# Tuning a minibinder against an archaeal PUA-like domain

The target is an archaeal rRNA small subunit methyltransferase F RNA-binding PUA-like domain-containing protein.

Target sequence: MNVLNILNSREKKNIGRLLEGQFGCKGVLEYEFFMNSKNRIFLLSKDAGKIDMEELRVNSLGMYFGEINDRELRLSIEGSQLIGPLAKKNVLELDDEQAARWMAGEDFEVETGLKGFALIKNREDFMGCGKIAGKKLLNHVPKERRA

Starting binder: EELLDAVVEPGGPRKRRELDGKTYELAPAPTVVYAKVDPAAFDSDDPPERAASLIGKTLDAEVDGRPRRVRVSAVGVGPDQIVLFLTLDTPYRR

Co-folded model of the target and the binder:
């Protein structure tokens, strides 16, 4: 059933702790956080913006931010774009060839001292969150987001 | 009987990248329609359950100052607020 919990201040602080621990981010995100039974987090802003598009498709749940457990937060592509500019660590920069492989859904080897979840960056753009296990970058780009 | 006062949150700017001749959507930010409801407005001993019972139902709402029929697609529940997530039967236009 599509019933989500609105996160309270304690739960938001836990997300902040994970973001700080994983990516060195500080500060408060000005969003409402909703979490479903599969621990996926969605963001809703309070901004009643203006629409200049001729037609829009309405999404029922807001921006998918990431998936959480007690130890780790795996950001979505959109989540990485929100968090990435604030990150102080665990950012893995890919060249253009590697970024193409990443967006195509490939796992591949990388030379890095990073471990755990890393924000994937190419040029000025953040492209999601990958898990580094040994020398391998594990891909989490959803199938529907690959070309 | 009371019209829901719905808010439209437009999606953020689209961001696309071209890599190896292909275009990828990095920020296909969704547009969201929602209404915040005070739990007390449900006049129920269990407002979250009452709100959940609305999932799938069509209601009348005011969206950007215009009457519209909307469908409740999901609800968010918390101690101080309930949020109804809404979909429209027709494309939204200003």
């Amino acid at each position: 059933m599509n019933v989500l919990n609105i996160l309270n201040s304690r739960e938001k602080k836990n997300i902040g702790r994970l973001l700080e621990g994983q990516f060195g981010c500080k500060g408060v995100l000005e969003y409402e956080f909703f979490m479903n039974s599969k621990n996926r987090i969605f963001l809703l802003s309070k901004d009643a913006g203006k629409i200049d598009m001729e037609e829009l498709r309405v999404n029922s749940l807001g921006m998918y931010f990431g998936e959480i457990n007690d130890r780790e937060l795996r950001l979505s592509i959109e989540g990485s774009q929100l968090i990435g500019p604030l990150a102080k660590k665990n950012v893995l920069e890919l060249d253009d060839e590697q970024a193409a492989r990443w967006m195509a859904g490939e796992d591949f080897e990388v030379e890095t001292g990073l471990k755990g979840f890393a924000l994937i960056k190419n040029r000025e753009d953040f492209m999601g969150c990958g898990k580094i296990a040994g020398k391998k970058l594990l891909n989490h780009v959803p199938k529907e987001r690959r070309a | 009987e009371e019209l829901l006062d719905a808010v439209v949150e437009p999606g953020g700017p689209r961001k696309r990248r071209e890599l190896d001749g292909k275009t990828y959507e990095l920020a296909p930010a969704p547009t969201v329609v929602y209404a915040k409801v005070d739990p007390a407005a449900f006049d129920s001993d269990d407002p979250p359950e009452r709100a959940a019972s609305l999932i799938g139902k069509t209601l009348d709402a005011e969206v950007d100052g215009r009457p519209r029929r909307v469908r409740v697609s999901a609800v968010g529940v918390g101690p101080d607020q309930i949020v109804l997530f809404l979909t429209l039967d027709t494309p939204y236009r200003r």

Every structure and every change in binding described here is computed, not measured.

## The binder's tail and strands

Would the binder mutation Y92→W be a gain or a loss for predicted binding? Neither one. Near the binder's C-terminus, Y92 only grazes the target's E54, E55 and L56, and the tryptophan settles against E54. A larger ring on this acidic loop seems to add little. The starting design remains the parent, the best design so far, from which each candidate is made.

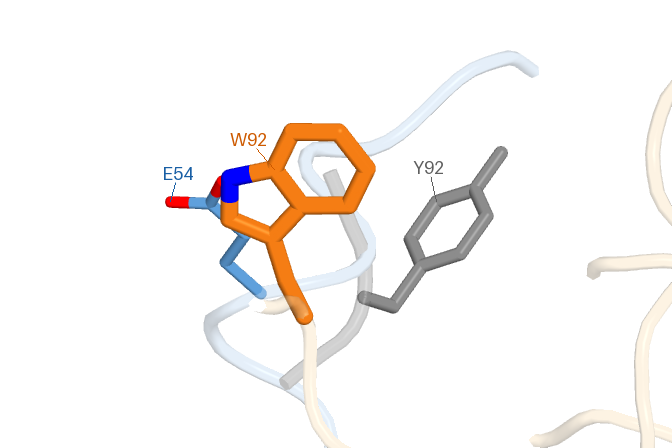
Y92→W beside target E54, with the old binder overlaid on the new pose, the old side chain gray, the new one orange and target residues blue. Throughout, dashed lines are the polar contacts of just the one model drawn; the text goes by what most predictions agree on, which may be fewer bonds.

What is the predicted verdict on R17→I, E25→Q, I55→M and G76→W together? Very unfavorable, and the model finds no reliable bound arrangement. In the parent, binder R17 forms a salt bridge with target D125 and hydrogen bonds with N122, which isoleucine cannot supply. Binder G76 lies near target L4, I6 and F34, where tryptophan may not fit. Either is a plausible cause, but neither is isolated.

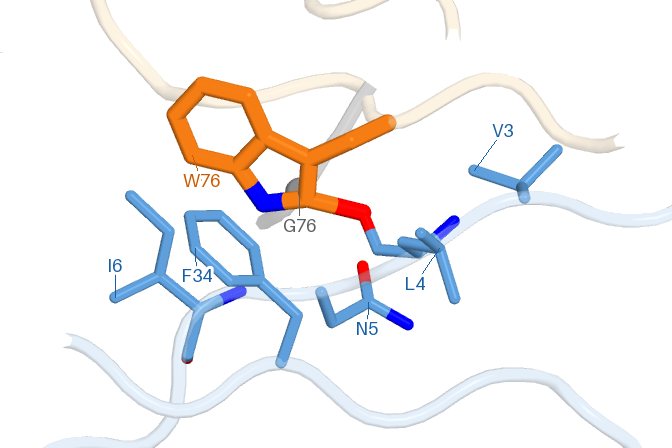
G76→W near target L4, I6 and F34.

## Around the target's N59–G62 loop

Does combining V32→T, R68→E, Q81→R and Y92→W weaken or strengthen the modelled grip? It strengthens it, and this candidate becomes the parent. Binder T32 keeps valine's contacts with target L44 and G62 and adds a hydrogen bond to the G62 backbone. Binder R81 turns a hydrogen bond with target E32 into a salt bridge, while binder E68 reaches target M53. W92 makes no lasting contact and was neutral alone, so the gain probably lies among the other three.

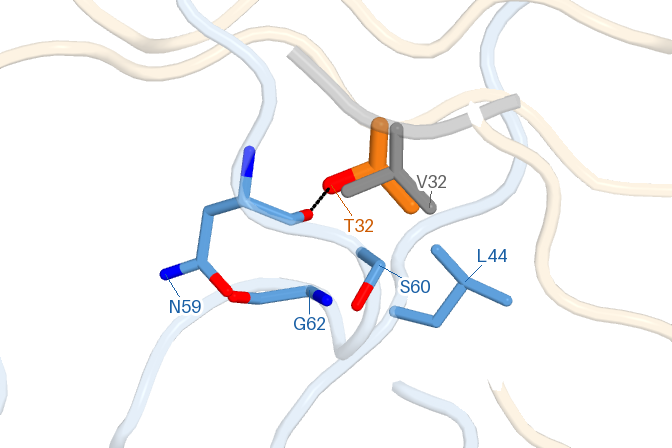
V32→T with target L44, N59, S60 and G62.

Assume P30→V, T32→P, G76→A and R81→N are introduced. Is binding predicted to drop? Yes, sharply. Binder P32 loses the hydrogen bond to target G62, N81 loses the salt bridge to target E32, and V30 gives up proline's contact with target N59. Binder A76 does gain contact with target L4, I6 and F34, but the lost polar pairings may outweigh that.

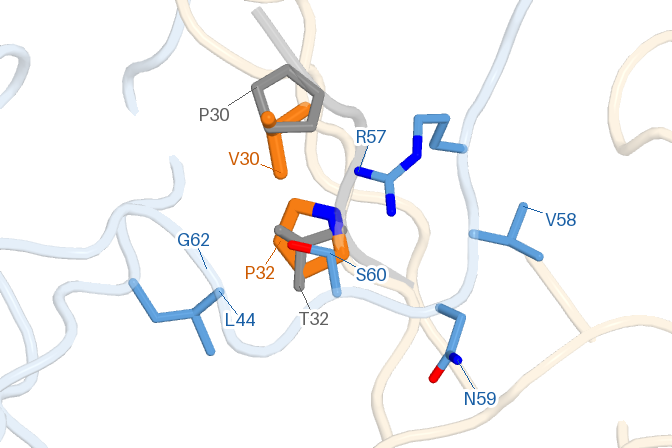
T32→P and P30→V with target L44, N59 and G62.

Does P30→M reduce the binder's predicted affinity? No, it seems steady, and the parent stays. Methionine rests against target N59 just as proline does, which suggests that this binder loop position does not require proline's ring.

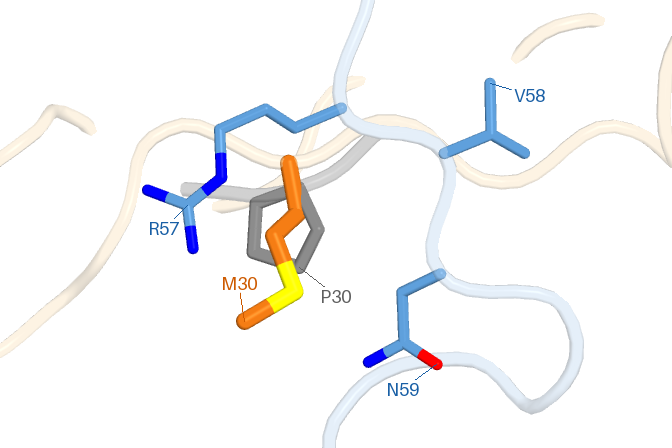
P30→M beside target R57, V58 and N59.

## The rim and flanking loops

Would G78→L with L88→F be a gain or a loss in the prediction? A large loss. Binder L78 reaches target I6 and F34, and binder F88 spreads from target L56 onto M53 and V58. However, binder V75 and V77 both lose touch with target V3, and binder E68 leaves target M53. The extra bulk may unsettle the neighboring strand pairing, so new hydrophobic contacts need not mean a better fit.

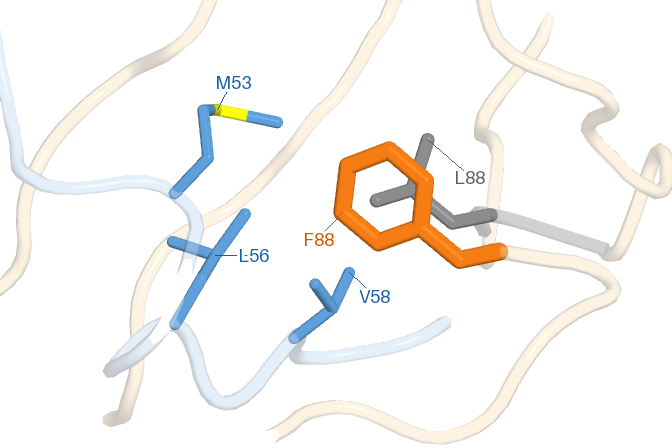
L88→F with target M53, L56 and V58.

What is the computed verdict on V8→S, Y24→W, S73→E and R93→M? Indifferent, so none is carried forward. Binder S8 stays against target I51 but loses the backbone hydrogen bond to G49. Binder W24 keeps target M103 and A147 while letting go of R146, and binder E73 retains the backbone bond to target N2. Binder M93 picks up target L56, so small gains and losses may cancel.

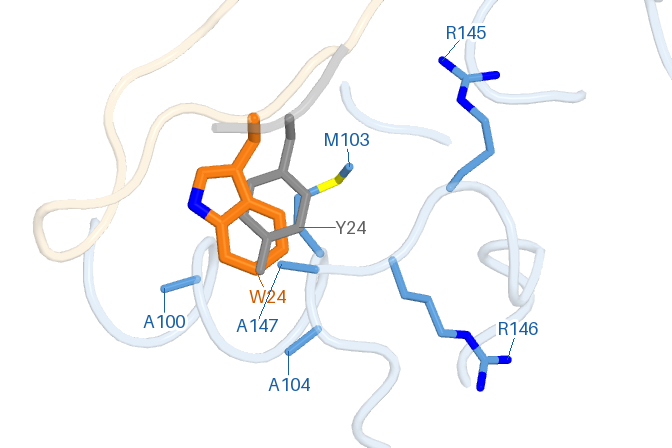
Y24→W with target M103, R146 and A147.

Is T31→P expected to weaken or strengthen the grip? To strengthen it, making this the new parent. Binder T31 contacts target I51 and L56 and forms backbone hydrogen bonds with R57 and N59. Proline, which has no backbone NH, keeps only the link to N59. Elsewhere, binder P10 gains target D47 and binder S73 gains target S60, while other contacts lapse. The contacts alone do not explain the gain, but proline may hold the loop in a shape suited to binding.

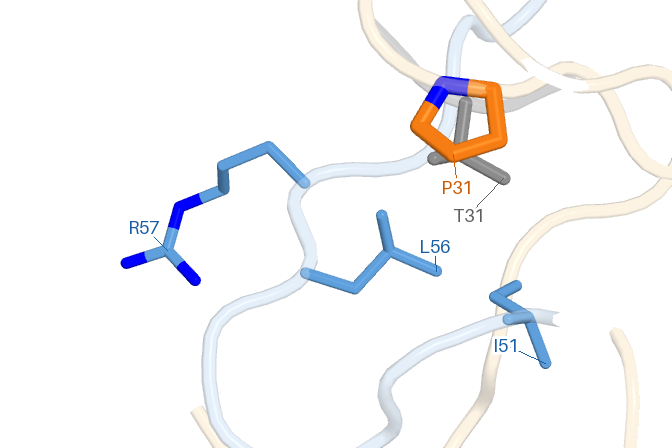
T31→P with target I51, L56 and R57.

Suppose P10→L, I55→V, A74→V and L86→F are made. Is binding predicted to drop? Yes, by a wide margin. Binder L10 shifts from the target's D47–G49 stretch to I51. Binder V55 still meets target N2, binder V74 adds target L4, and F86 has no stable partner. Binder V75 loses target V3. These modest shifts do not clearly account for the drop, and strain within the binder is one possibility.

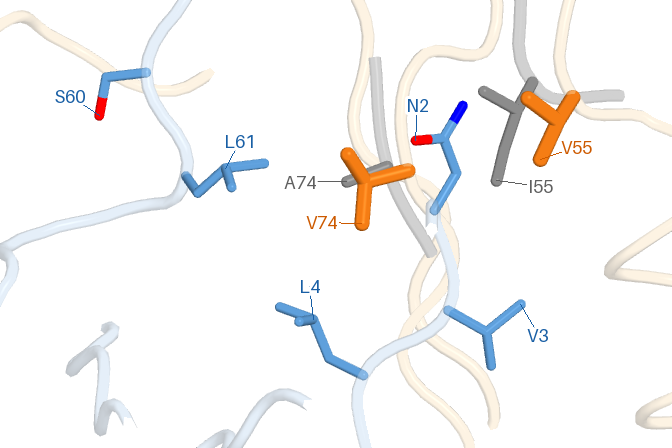
A74→V and I55→V near target N2, L4 and L61.

## The target's M103 and D125 patch

Does pairing R17→Y with L26→N reduce predicted affinity? Yes, greatly. Binder Y17 still lies against target D125 and M127 and finds a hydrogen bond to Q81, but it loses the D125 salt bridge and the bonds to N122. Binder L26 nestles among target I77, M103, D125 and M127, whereas asparagine merely brushes R145. A polar amide seems a poor match for this largely hydrophobic patch.

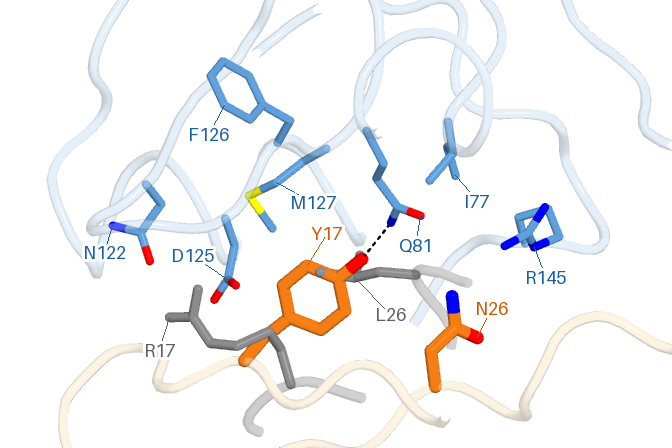
R17→Y and L26→N with target I77, Q81, N122, D125 and M127.

Would L26→N, A27→Q, P28→R and R94→W be a predicted gain or loss? A loss. Binder N26 again leaves the hydrophobic patch, and binder R28 gives up target E78 while bringing its positive charge close to target R145. Q27 and W94 make little or no contact. Both candidates carrying N26 fall behind, which points to a role for leucine, though neither tests it alone.

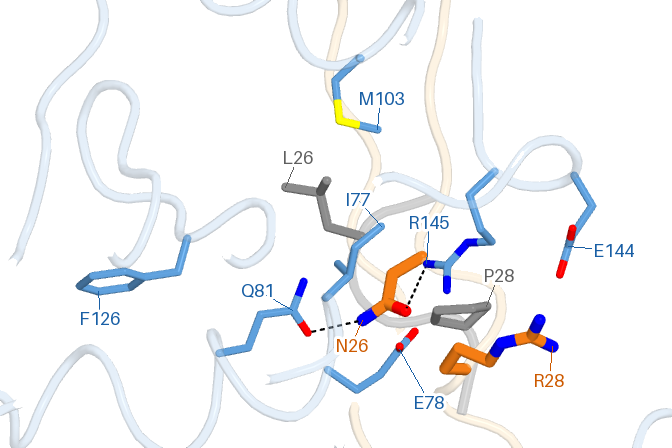
L26→N and P28→R with target I77, E78, M103 and R145.

What is the modelled verdict on R17→Y, L19→A, V75→T and F85→I? Strongly unfavorable, with no dependable complex to inspect. Besides removing R17, the candidate shortens binder L19, which covers target A99, A100 and M103. It also replaces binder F85, which lies on target F34 and L61, and puts a hydroxyl on the binder strand beside target V3. Several anchors change at once, so the cause cannot be pinned on one.

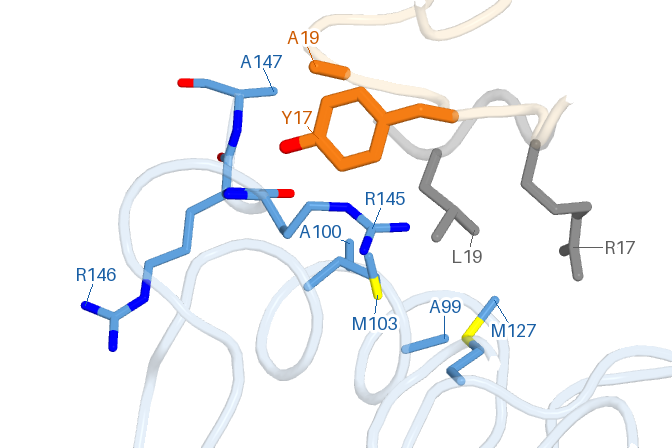
R17→Y and L19→A laid onto the parent's pose, near target A99, A100, M103 and M127.

## Loop contacts and strand edges

Do P30→I and E68→R weaken or strengthen the computed grip? They strengthen it, and both pass into the new parent. Binder I30 keeps contact with target V58 and N59, drops R57 and adds a backbone hydrogen bond to N59. The restored binder R68 lies against target M53, where E68 no longer has a contact. Binder D64 also gains a hydrogen bond to the backbone of target I51. Either mutation could be responsible, since methionine at position 30 was neutral and valine belonged to a losing candidate.

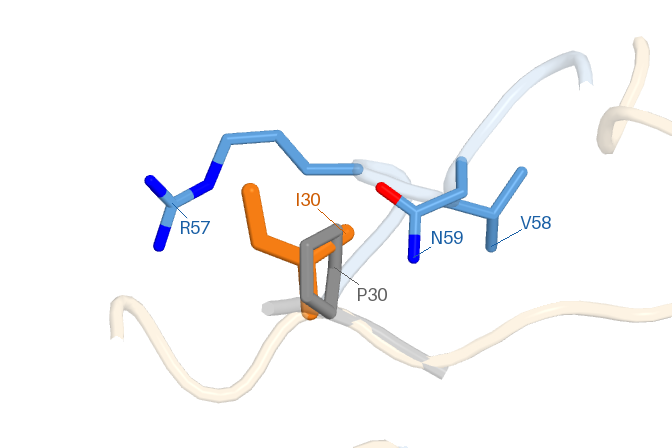
P30→I with target R57, V58 and N59.

Assume A74→R is introduced. Is binding predicted to fall? No, it is predicted to stay level, and the parent is kept. Binder R74 retains alanine's contacts with target N2 and L61, adding L4 and a hydrogen bond to N2. Meanwhile binder V75 loses target V3. The cost of ordering a long, flexible side chain may also offset the new contacts.

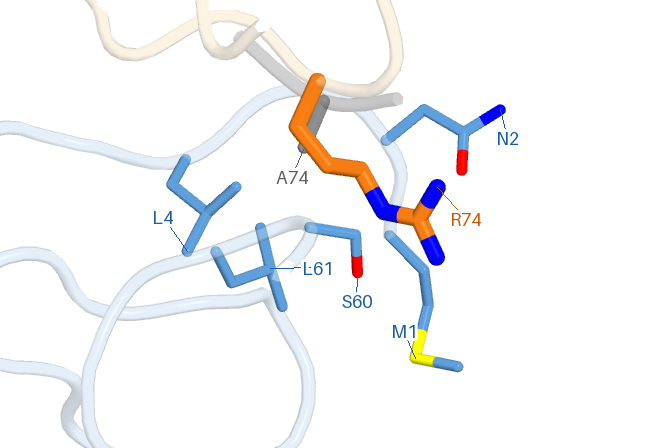
A74→R with target N2, L4 and L61.

Does R17→Q with R81→F reduce predicted affinity? Yes, steeply, and the model cannot place the binder with any certainty. In the parent, binder R17 pairs with target D125 and binder R81 with target E32. Glutamine can form hydrogen bonds but has no charge, and phenylalanine offers neither. Losing both salt bridges is a likely explanation.

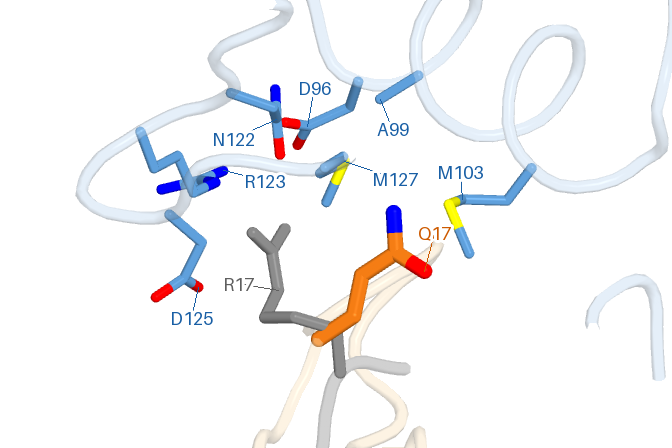
R17→Q laid onto the parent's pose, near target N122, R123, D125 and M127.

Would P31→M, D64→I, S73→E and V77→N be a gain or a loss for predicted binding? A heavy loss. Binder M31 reaches target M53 and R57, but its backbone bonding moves from N59 to V58 and S60. Binder I64 loses the hydrogen bond to target I51, and binder E73 trades target S60 for N2. Binder N77 keeps its backbone pairing with target L4 and I6 but leaves V3. The shifted loop and the lost side-chain contacts may both contribute.

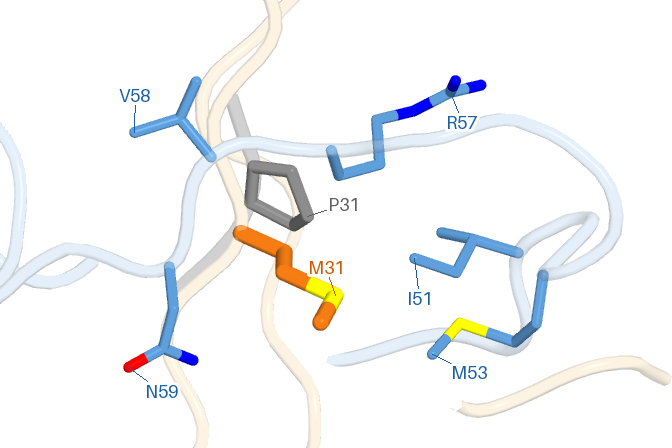
P31→M with target I51, M53, R57, V58 and N59.

## The whole interface

The best design is the candidate made with P30→I and E68→R, and it is predicted to bind far better than the start, with a confidently modelled interface. It differs from the start by P30→I, T31→P, V32→T, Q81→R and Y92→W.

Final binder: EELLDAVVEPGGPRKRRELDGKTYELAPAIPTVYAKVDPAAFDSDDPPERAASLIGKTLDAEVDGRPRRVRVSAVGVGPDRIVLFLTLDTPWRR

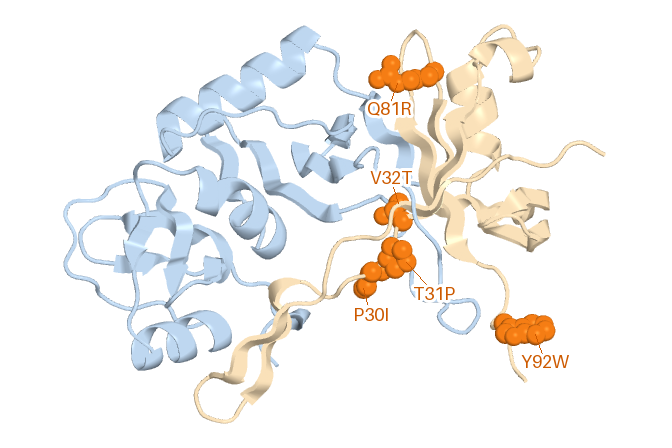
The final complex, with the target pale blue, the binder pale orange and the side chains that differ from the start as orange spheres.

The predictions favor arginine at binder positions 17 and 81, facing target D125 and E32. They also favor hydrophobic side chains at binder L19 and L26 over the target's M103 patch, and at F85 over target F34 and L61. Binder V75 and V77 pair through their backbones with the target's N-terminal strand while touching its V3. Most of these positions change only in groups, so their individual importance is inferred.

Along the target's V58–G62 loop, the favored binder sequence is I30, P31 and T32, combining a nonpolar side chain, a rigid backbone and a small hydrogen-bonding group. Proline at 31 is the only improvement isolated by a single mutation. Binder positions 74 and 92 accept larger residues without a predicted benefit.

The predictions argue against removing the paired arginines, making binder position 26 polar, placing positive charge beside target R145, or crowding binder G76 and G78 with bulky side chains.